# Fitting an antibody around an arginine

An arginine stands on a helix of a bacterial antibiotic biosynthesis monooxygenase, offering a positive charge at its tip and a greasy stem to lean against. Around it lie leucines, isoleucines, more basic residues and a neighboring strand. This patch is the target for an antibody Fv, made of one heavy and one light variable domain.

Target sequence: MYGLIGRITTAPGKRDELIAILTPGGTMAGCISYVVAKATDDADAIYVTEVWESSEAHRASLALPQVKDAISRGRLLIAKFETIAATEPVGGIGI

Starting antibody: VH: QVQLVQSGAEVKKPGASVKVSCKAFGYTFTDYETHWVRQAPGQGLEWVGWIHLDDGDTNYAQKFQGRVTMTRDTSISTAYMELSRLRSDDTAVYYCARPDPDTYLSFIWGQGTMVTVSS VL: DIQMTQSPSSVSASVGDRVTIACRASESINEILNWYQQRPGKAPQLLIYAADILQSGVPSRFSGSGSGTDFTLTINSLQPEDFATYYCQQGLTITVTFGGGTKLEIK

This is the structural model for those sequences.
Amino acid sequence: MYGLIGRITTAPGKRDELIAILTPGGTMAGCISYVVAKATDDADAIYVTEVWESSEAHRASLALPQVKDAISRGRLLIAKFETIAATEPVGGIGI
Amino acid sequence: QVQLVQSGAEVKKPGASVKVSCKAFGYTFTDYETHWVRQAPGQGLEWVGWIHLDDGDTNYAQKFQGRVTMTRDTSISTAYMELSRLRSDDTAVYYCARPDPDTYLSFIWGQGTMVTVSS
Amino acid sequence: DIQMTQSPSSVSASVGDRVTIACRASESINEILNWYQQRPGKAPQLLIYAADILQSGVPSRFSGSGSGTDFTLTINSLQPEDFATYYCQQGLTITVTFGGGTKLEIK
Repeated sequence: MYGLIGRITTAPGKRDELIAILTPGGTMAGCISYVVAKATDDADAIYVTEVWESSEAHRASLALPQVKDAISRGRLLIAKFETIAATEPVGGIGI
Repeated sequence: QVQLVQSGAEVKKPGASVKVSCKAFGYTFTDYETHWVRQAPGQGLEWVGWIHLDDGDTNYAQKFQGRVTMTRDTSISTAYMELSRLRSDDTAVYYCARPDPDTYLSFIWGQGTMVTVSS
Repeated sequence: DIQMTQSPSSVSASVGDRVTIACRASESINEILNWYQQRPGKAPQLLIYAADILQSGVPSRFSGSGSGTDFTLTINSLQPEDFATYYCQQGLTITVTFGGGTKLEIK
């Protein structure tokens, strides 16, 4: 399994708009878990926690139409993107 | 076919202003922002900013704040970049560009407009 | 803003050589990095997108690799038409930044 923990800071007042772009529903092949959360200490920040079957599955997701659309619309809202960690998930509840 | 066609070369004196146009073909003009990138002779590519063509919202690189104005005329599918208080180091080729979602926001480039600032 | 550092700034090579060009981002951009080739007097042309995908019509001697912050463009068996300037580019955020460029010259 391959995990990513990221933090995104939006342009001022754009957090809910970005969340809507990132959470349209549906499934992604090889994605086990994809959680978008509001930061409690910054009204313009979110955390995204992802678990994938493999790093190859994550890379392949870039070709999905819904991912291309999210990138195309979301980048105009993103002031900063930070990779907090890449991880090797070993289990847990909900996965 | 997507195409961006720019206005012709300009020769200006220091202190003047220049306005470069970029006419869009082959796509819905208001669906995308238009970027401007310049390149001084023998130098690298320098991002100037973008204009979102639906609402006219802009984002300028800090270096150009206060001197650059980007506008659009949606009725003729044309974006504009105006640079004021020109200096000799503003001599460059000015490109317009549109992001391409299919290539992960790589640019589709106009042909470039040479702006020469000389006394 | 994400800073893009490109190295070397220039390289001198012969036809048939293998050349590697590096690009480093100040923050992770995942795999969303593009490479352009620019010949004198021309607009930049897309060569590679998403770190490692060749644009249609680009010869297979070009390849890209990398993820996160460190990216590489490789040209195997240089041809005369490959002598140009190469730029990396990120556009993951509201701003766009380019690497400083690598001028590839004939030895």

All the structures here are predicted, and every binding verdict is computed from them rather than measured.

The arginine is Arg75. Antibody residues are marked heavy or light and numbered sequentially along each chain, not by an antibody numbering scheme. Each variant is built on the baseline, the best design so far.

## The CDR3 loops and the approach to Arg75

Q: Light Gly91, in CDR-L3, only grazes target Arg75. After light G91A, how well is the antibody predicted to bind?

A: Probably less well than before. The variant has no reliable pose, so its contacts cannot be read. The loop may have little room for a methyl group, or may need glycine's backbone freedom.

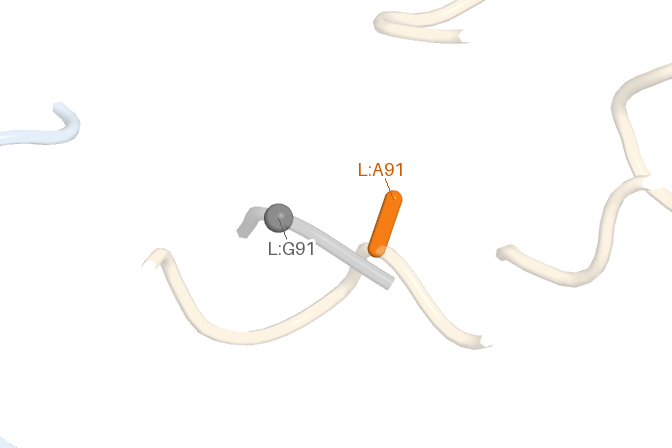
Light G91A, with the old side chain gray and the new one orange; target residues, blue in the close-ups, are too distant to appear here. Only one of the repeated predictions is pictured each time, with dashes for its possible hydrogen bonds; a bond that most other predictions lack is treated as absent in the text.

Q: Heavy Tyr104, in CDR-H3, rests on target Leu62 and Lys68 and hydrogen bonds to the backbone of Leu62 and Ala63. Light Glu27 skims target Lys80 to Glu82, and light Thr93 sits against target Ile78. Which should bind more tightly, the baseline or a variant with heavy Y104E, light E27D and light T93S?

A: The baseline, by prediction. The variant cannot be placed with confidence. All three side chains shrink, which could cost packing, but the blame cannot be divided among them.

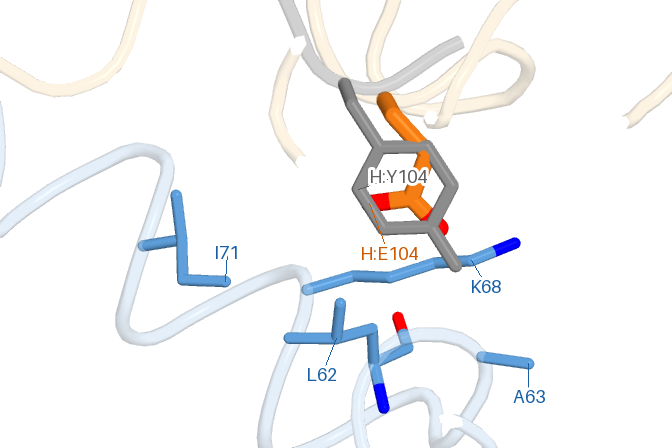
Heavy Y104E with target Leu62, Ala63, Lys68 and Ile71.

Q: Heavy Glu33, in CDR-H1, forms a salt bridge with target Arg75 and touches Leu76. What happens to predicted affinity when heavy E33D is introduced?

A: Predicted affinity falls, and the pose becomes uncertain. Aspartate keeps the charge but is one methylene shorter, which suggests that the salt bridge depends on reach.

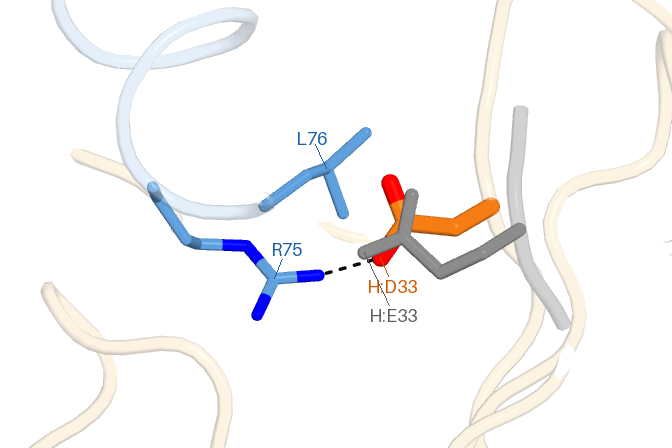
Heavy E33D with target Arg75 and Leu76.

## Along the helical face, from Leu62 to Leu76

Q: Light Ile32, in CDR-L1, leans on target Leu62. Is the light I32L variant expected to gain or lose affinity?

A: It gains predicted affinity and becomes the baseline. Light Leu32 keeps target Leu62 and also reaches Ile71, although heavy Tyr104 gives up its bond to target Ala63. Moving the branch one carbon outward apparently lets a side chain of the same size span both hydrophobic residues.

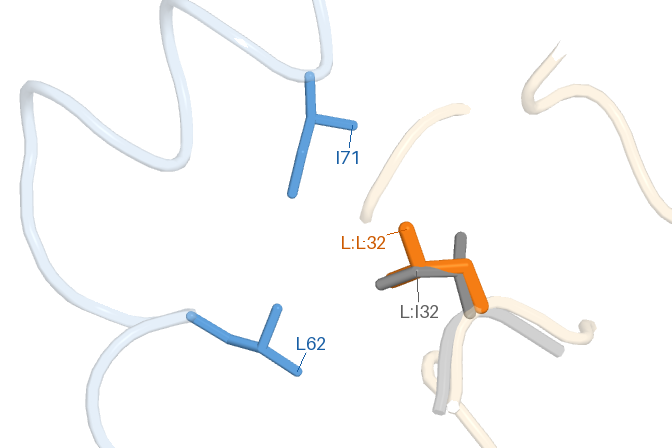
Light I32L with target Leu62 and Ile71.

Q: Heavy Tyr104 still bonds to the backbone of target Leu62 and lies against Leu62 and Lys68. What happens to modelled binding if we go with heavy Y104G?

A: Modelled binding gets weaker. The glycine merely brushes target Lys68, Ile71, Ser72 and Arg75. Light Asn30 picks up target Phe81 and Thr83, but light Leu32 loses target Ile71. In this baseline, the ring may both supply contacts and help seat the light chain.

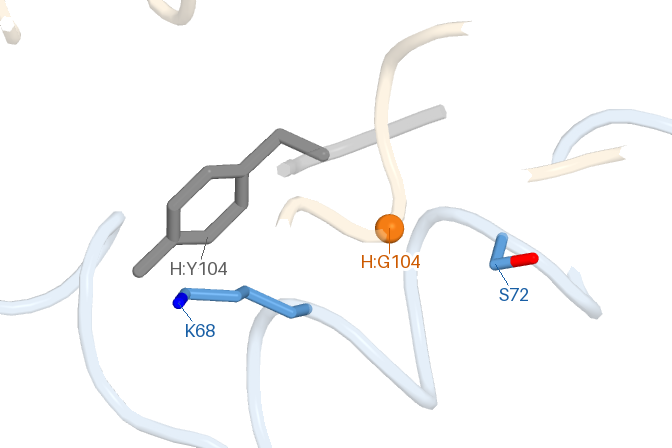
Heavy Y104G with target Lys68 and Ser72, the old binder laid onto the new pose.

Q: Heavy His52, in CDR-H2, hardly reaches target Leu76. How does predicted binding shift, if at all, with heavy H52Y?

A: The prediction barely moves, so histidine stays. The larger ring does settle against target Leu76, but heavy Glu33 and Trp50 already touch that leucine, perhaps leaving little surface to bury.

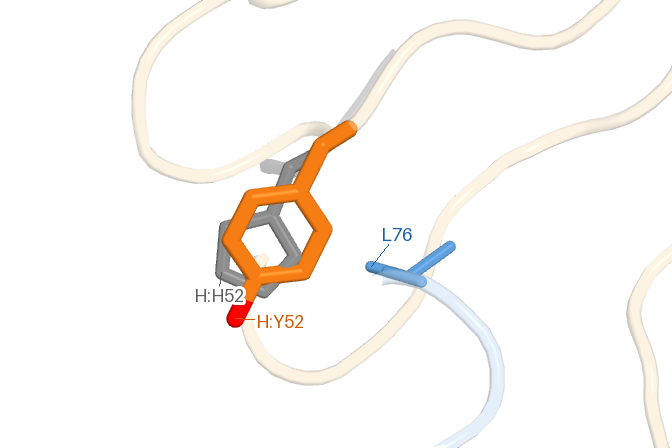
Heavy H52Y with target Leu76.

Q: In CDR-H3, heavy Pro99 rests on target Arg75, heavy Pro101 rests on target Ser72, and heavy Asp102 grazes target Lys68. After heavy P99I, P101D and D102E, how well should the antibody bind?

A: It is predicted to bind about as well as before, and the baseline stands. Heavy Ile99 keeps target Arg75, heavy Asp101 hydrogen bonds to target Ser72, and heavy Glu102 forms a salt bridge with target Lys68. Meanwhile, heavy Leu105 loses target Ser72. The new polar bonds may only repay the cost of shedding water and giving up two stiff prolines.

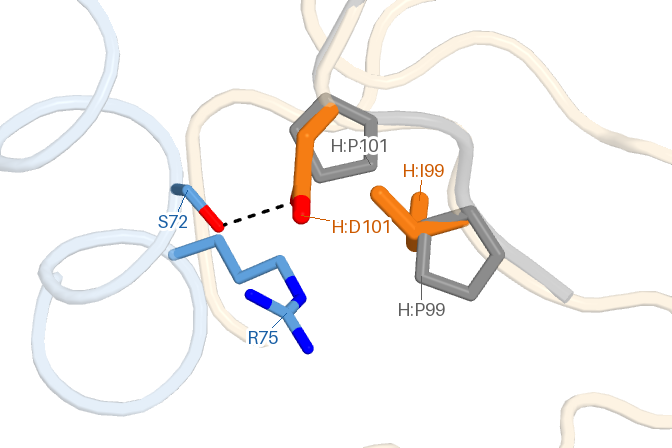
Heavy P101D and P99I with target Ser72 and Arg75.

Q: Heavy Y104E, now on its own, replaces the ring that meets target Leu62 and Lys68. Which is expected to bind more tightly, variant or baseline?

A: The baseline, by a wide predicted margin. Heavy Glu104 touches target Leu62 but makes no salt bridge with Lys68. Heavy His52 gains target Leu76 and light Asn30 gains target Thr83, while light Leu32 loses both target Leu62 and Ile71. A charge beside this hydrophobic patch seems more disruptive than the gap glycine leaves.

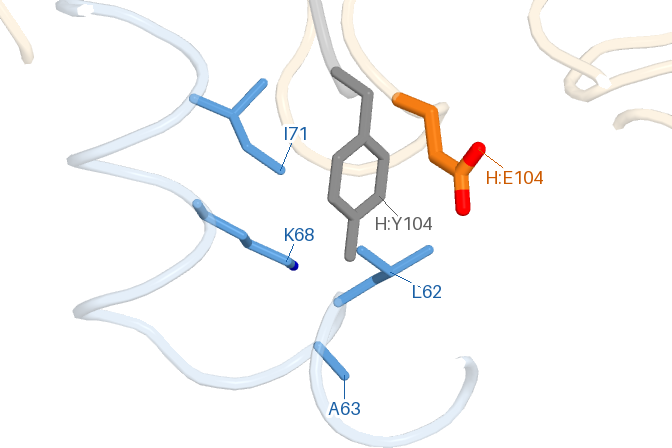
Heavy Y104E beside target Leu62, Ala63, Lys68 and Ile71.

## CDR-H3 and its neighbors

Q: Heavy Ser106 has no lasting contact with the target. Does heavy S106G gain or lose predicted affinity?

A: It loses predicted affinity. Heavy Tyr104 regains its bond to target Ala63 and light Asn30 bonds to target Thr83, but light Leu32 again leaves target Leu62 and Ile71. The effect looks indirect, perhaps through a looser loop that changes how this baseline sits.

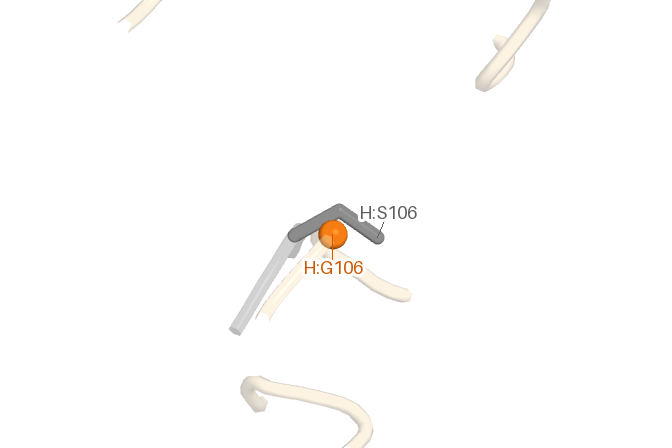
Heavy S106G, with no target residue near enough to draw.

Q: Heavy Tyr32 skims target Arg75, heavy Pro99 presses against it, and light Ser28 hydrogen bonds to target Thr83. What happens to modelled binding with heavy Y32L, heavy P99Q and light S28G?

A: Modelled binding gets much weaker, and no convincing pose emerges. A polar glutamine may suit the arginine's stem less than proline or isoleucine does, and glycine lacks serine's hydroxyl, but no mutation is isolated here.

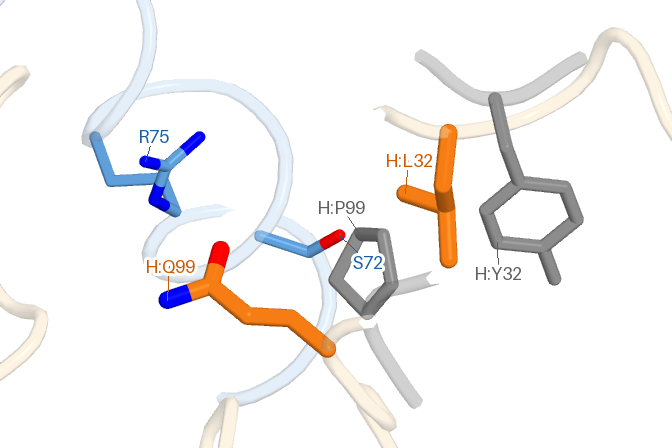
Heavy P99Q and Y32L with target Ser72 and Arg75.

Q: Heavy Pro101 meets target Ser72, heavy Leu105 lies across target Ile71, Ser72 and Arg75, and light Thr93 touches target Ile78 and Ala79. How does predicted binding shift, if at all, with heavy P101A, heavy L105V and light T93K?

A: The prediction shifts sharply downward, leaving no dependable structure. Valine may be too short to reach the helix, and lysine adds positive charge near an already basic surface. Any of the three mutations could contribute.

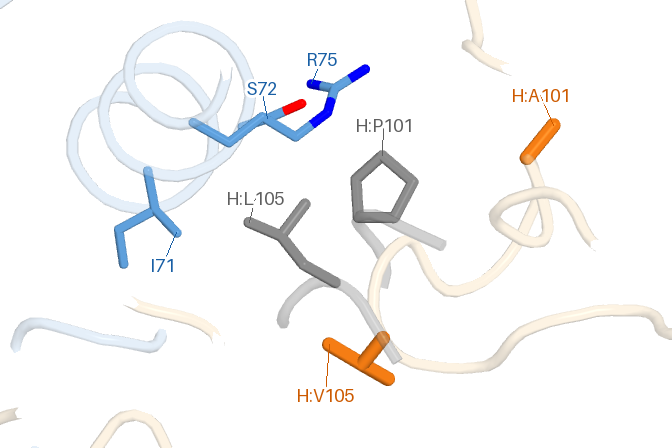
Heavy L105V and P101A with target Ile71, Ser72 and Arg75, the variant laid onto the earlier design's pose.

Q: Heavy Asp102 makes only glancing contact with target Lys68. After heavy D102Y, how well is the antibody expected to bind?

A: Far less well, according to the prediction, and its placement is uncertain. So faint a contact does not explain so large a loss. Aspartate may attract the lysine from a distance or shape the loop, and the tolerance of glutamate in the earlier triple variant fits a preference for an acid.

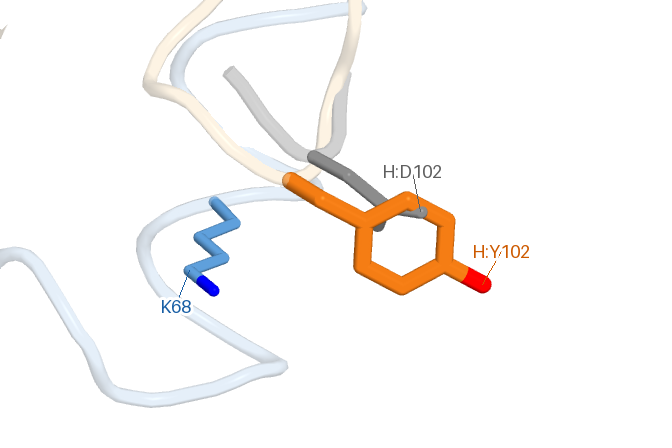
Heavy D102Y with target Lys68.

## Around Ile78 and Arg59

Q: Light Ile53 brushes target Arg59, light Gly91 brushes target Arg75, and light Thr93 rests on target Ile78 and Ala79. Which should bind more tightly, the baseline or a variant with light I53E, G91E and T93V?

A: The baseline is predicted to bind far more tightly, and the variant finds no trustworthy pose. Light G91E is a reasonable suspect, since even alanine is unfavorable there, though the other two mutations may share the blame.

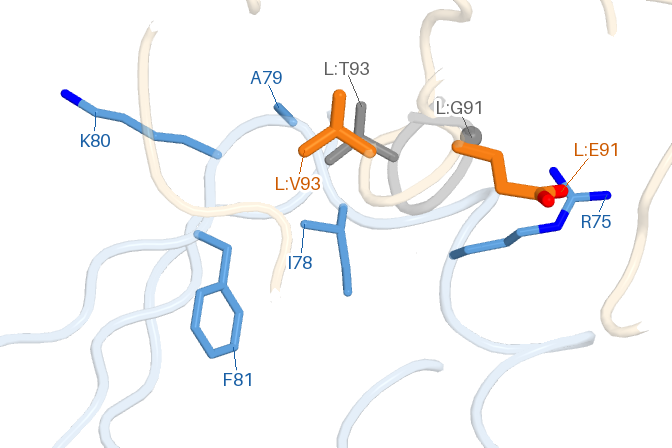
Light T93V and G91E with target Arg75 and Ile78 through Phe81.

Q: Heavy Pro99 leans on target Arg75, and heavy Tyr104 on target Leu62 and Lys68. Light Ile94, in CDR-L3, touches target Leu76 and makes backbone-to-backbone hydrogen bonds with Arg75 and Ile78. What happens to predicted affinity when heavy P99I, heavy Y104G and light I94R are introduced?

A: Predicted affinity rises, and all three mutations join the baseline. Light Arg94 keeps the backbone bonds, lies against target Ala11, Leu76 and Ile78, and adds a hydrogen bond to the backbone of Leu76. Heavy Ile99 holds target Arg75, while heavy Gly104 only skims target Lys68 and Ser72.

Elsewhere, heavy Asp57 gains a salt bridge with target Lys14, heavy Asp102 a backbone hydrogen bond to target Lys68, and light Glu31 a contact with target Leu62. Heavy Leu105 stops packing against target Ser72 and Arg75, and light Leu32 leaves target Leu62 but keeps Ile71.

Arginine's long stem and hydrogen-bonding tip make light I94R a plausible driver, given that heavy Y104G alone is unfavorable. It is never tested alone, however, and removing the tyrosine might help the interface resettle.

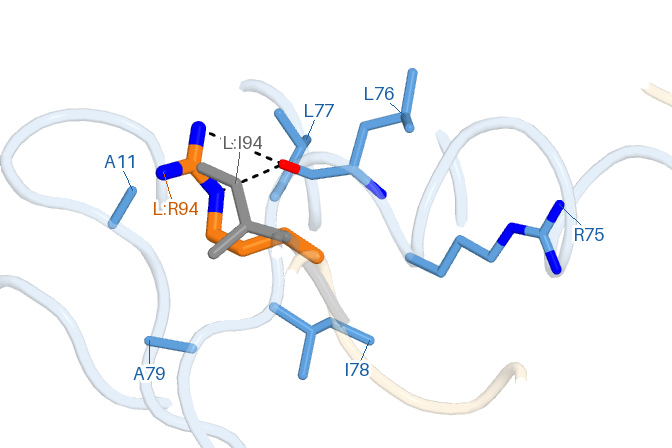
Light I94R with target Ala11 and Arg75 through Ala79.

Q: Heavy Ser106 still makes no steady target contact. On this baseline, does heavy S106G gain or lose predicted affinity?

A: Neither; predicted affinity is roughly unchanged, and serine stays. Heavy Ile99 loses target Arg75, but this time light Leu32 keeps target Ile71. That may be why the same mutation costs less in this setting.

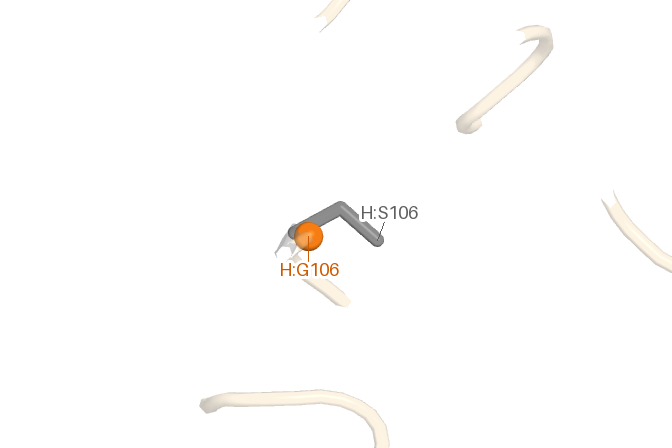
Heavy S106G, with no target residue within drawing distance.

Q: Heavy Thr103 grazes target Lys68, light Glu31 lies against target Arg59 and Leu62, and light Asp52, in CDR-L2, forms a salt bridge with that arginine. What happens to modelled binding with heavy T103Y, light E31W and light D52Y?

A: Modelled binding gets weaker. Heavy Tyr103 finds no steady partner, light Trp31 rests on target His58 and Arg59, and light Tyr52 touches target Arg59 without the charge pairing. The salt bridge to target Lys14 also goes, as does the contact between light Leu32 and target Ile71.

Heavy Asp102 trades its backbone bond to target Lys68 for a salt bridge, and contacts with target Ser72 and Thr83 return. Even so, aromatic bulk seems a poor exchange for two acids beside an arginine, though the mutations' separate effects are unknown.

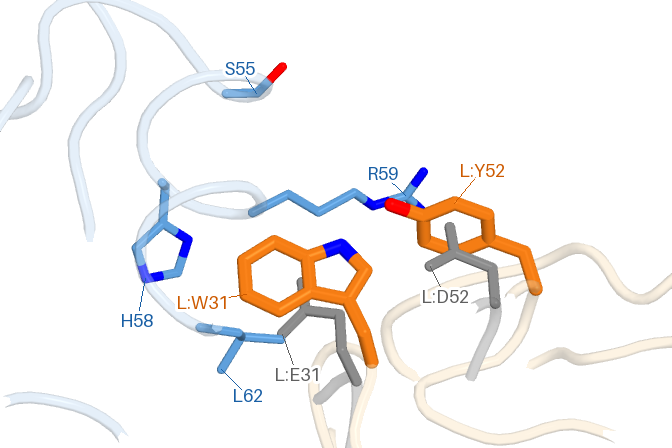
Light E31W and D52Y with target Ser55, His58, Arg59 and Leu62.

## The whole interface

The best design carries heavy P99I and Y104G with light I32L and I94R. It is predicted to bind far better than the starting antibody, and its modelled interface is moderately confident.

Final antibody: VH: QVQLVQSGAEVKKPGASVKVSCKAFGYTFTDYETHWVRQAPGQGLEWVGWIHLDDGDTNYAQKFQGRVTMTRDTSISTAYMELSRLRSDDTAVYYCARIDPDTGLSFIWGQGTMVTVSS VL: DIQMTQSPSSVSASVGDRVTIACRASESINELLNWYQQRPGKAPQLLIYAADILQSGVPSRFSGSGSGTDFTLTINSLQPEDFATYYCQQGLTRTVTFGGGTKLEIK

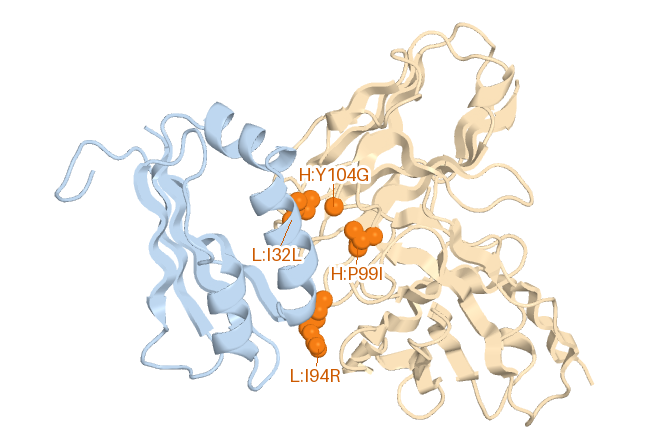
The whole final complex, with the target pale blue, the antibody pale orange and the side chains that differ from the start as orange spheres.

The predictions favor acids facing this target's basic residues. Heavy Glu33 pairs with target Arg75 and appears to need its full length. Light Asp52 pairs with target Arg59, heavy Asp57 pairs with target Lys14, and heavy Asp102 sits by target Lys68.

Between those charges, they favor well-fitted hydrophobic side chains: light Leu32 and heavy Leu105 on target Ile71, heavy Trp50 on target Leu76, heavy Ile99 on target Arg75, and light Leu92 on target Phe81. Light Leu32 is the one gain traced to a single mutation, and its contact with target Ile71 repeatedly disappears in variants predicted to be weaker. Around target Ile78, the favored arrangement is light Thr93 beside a backbone-bonded light Arg94, at least in the company of heavy Ile99 and Gly104.

The predictions argue against enlarging light Gly91, putting glutamate at heavy position 104 or tyrosine at heavy position 102, and, less directly, swapping the acids near target Arg59 for aromatic rings. They favor preserving the charge pairs and the hold on target Ile71 over simply adding contacts.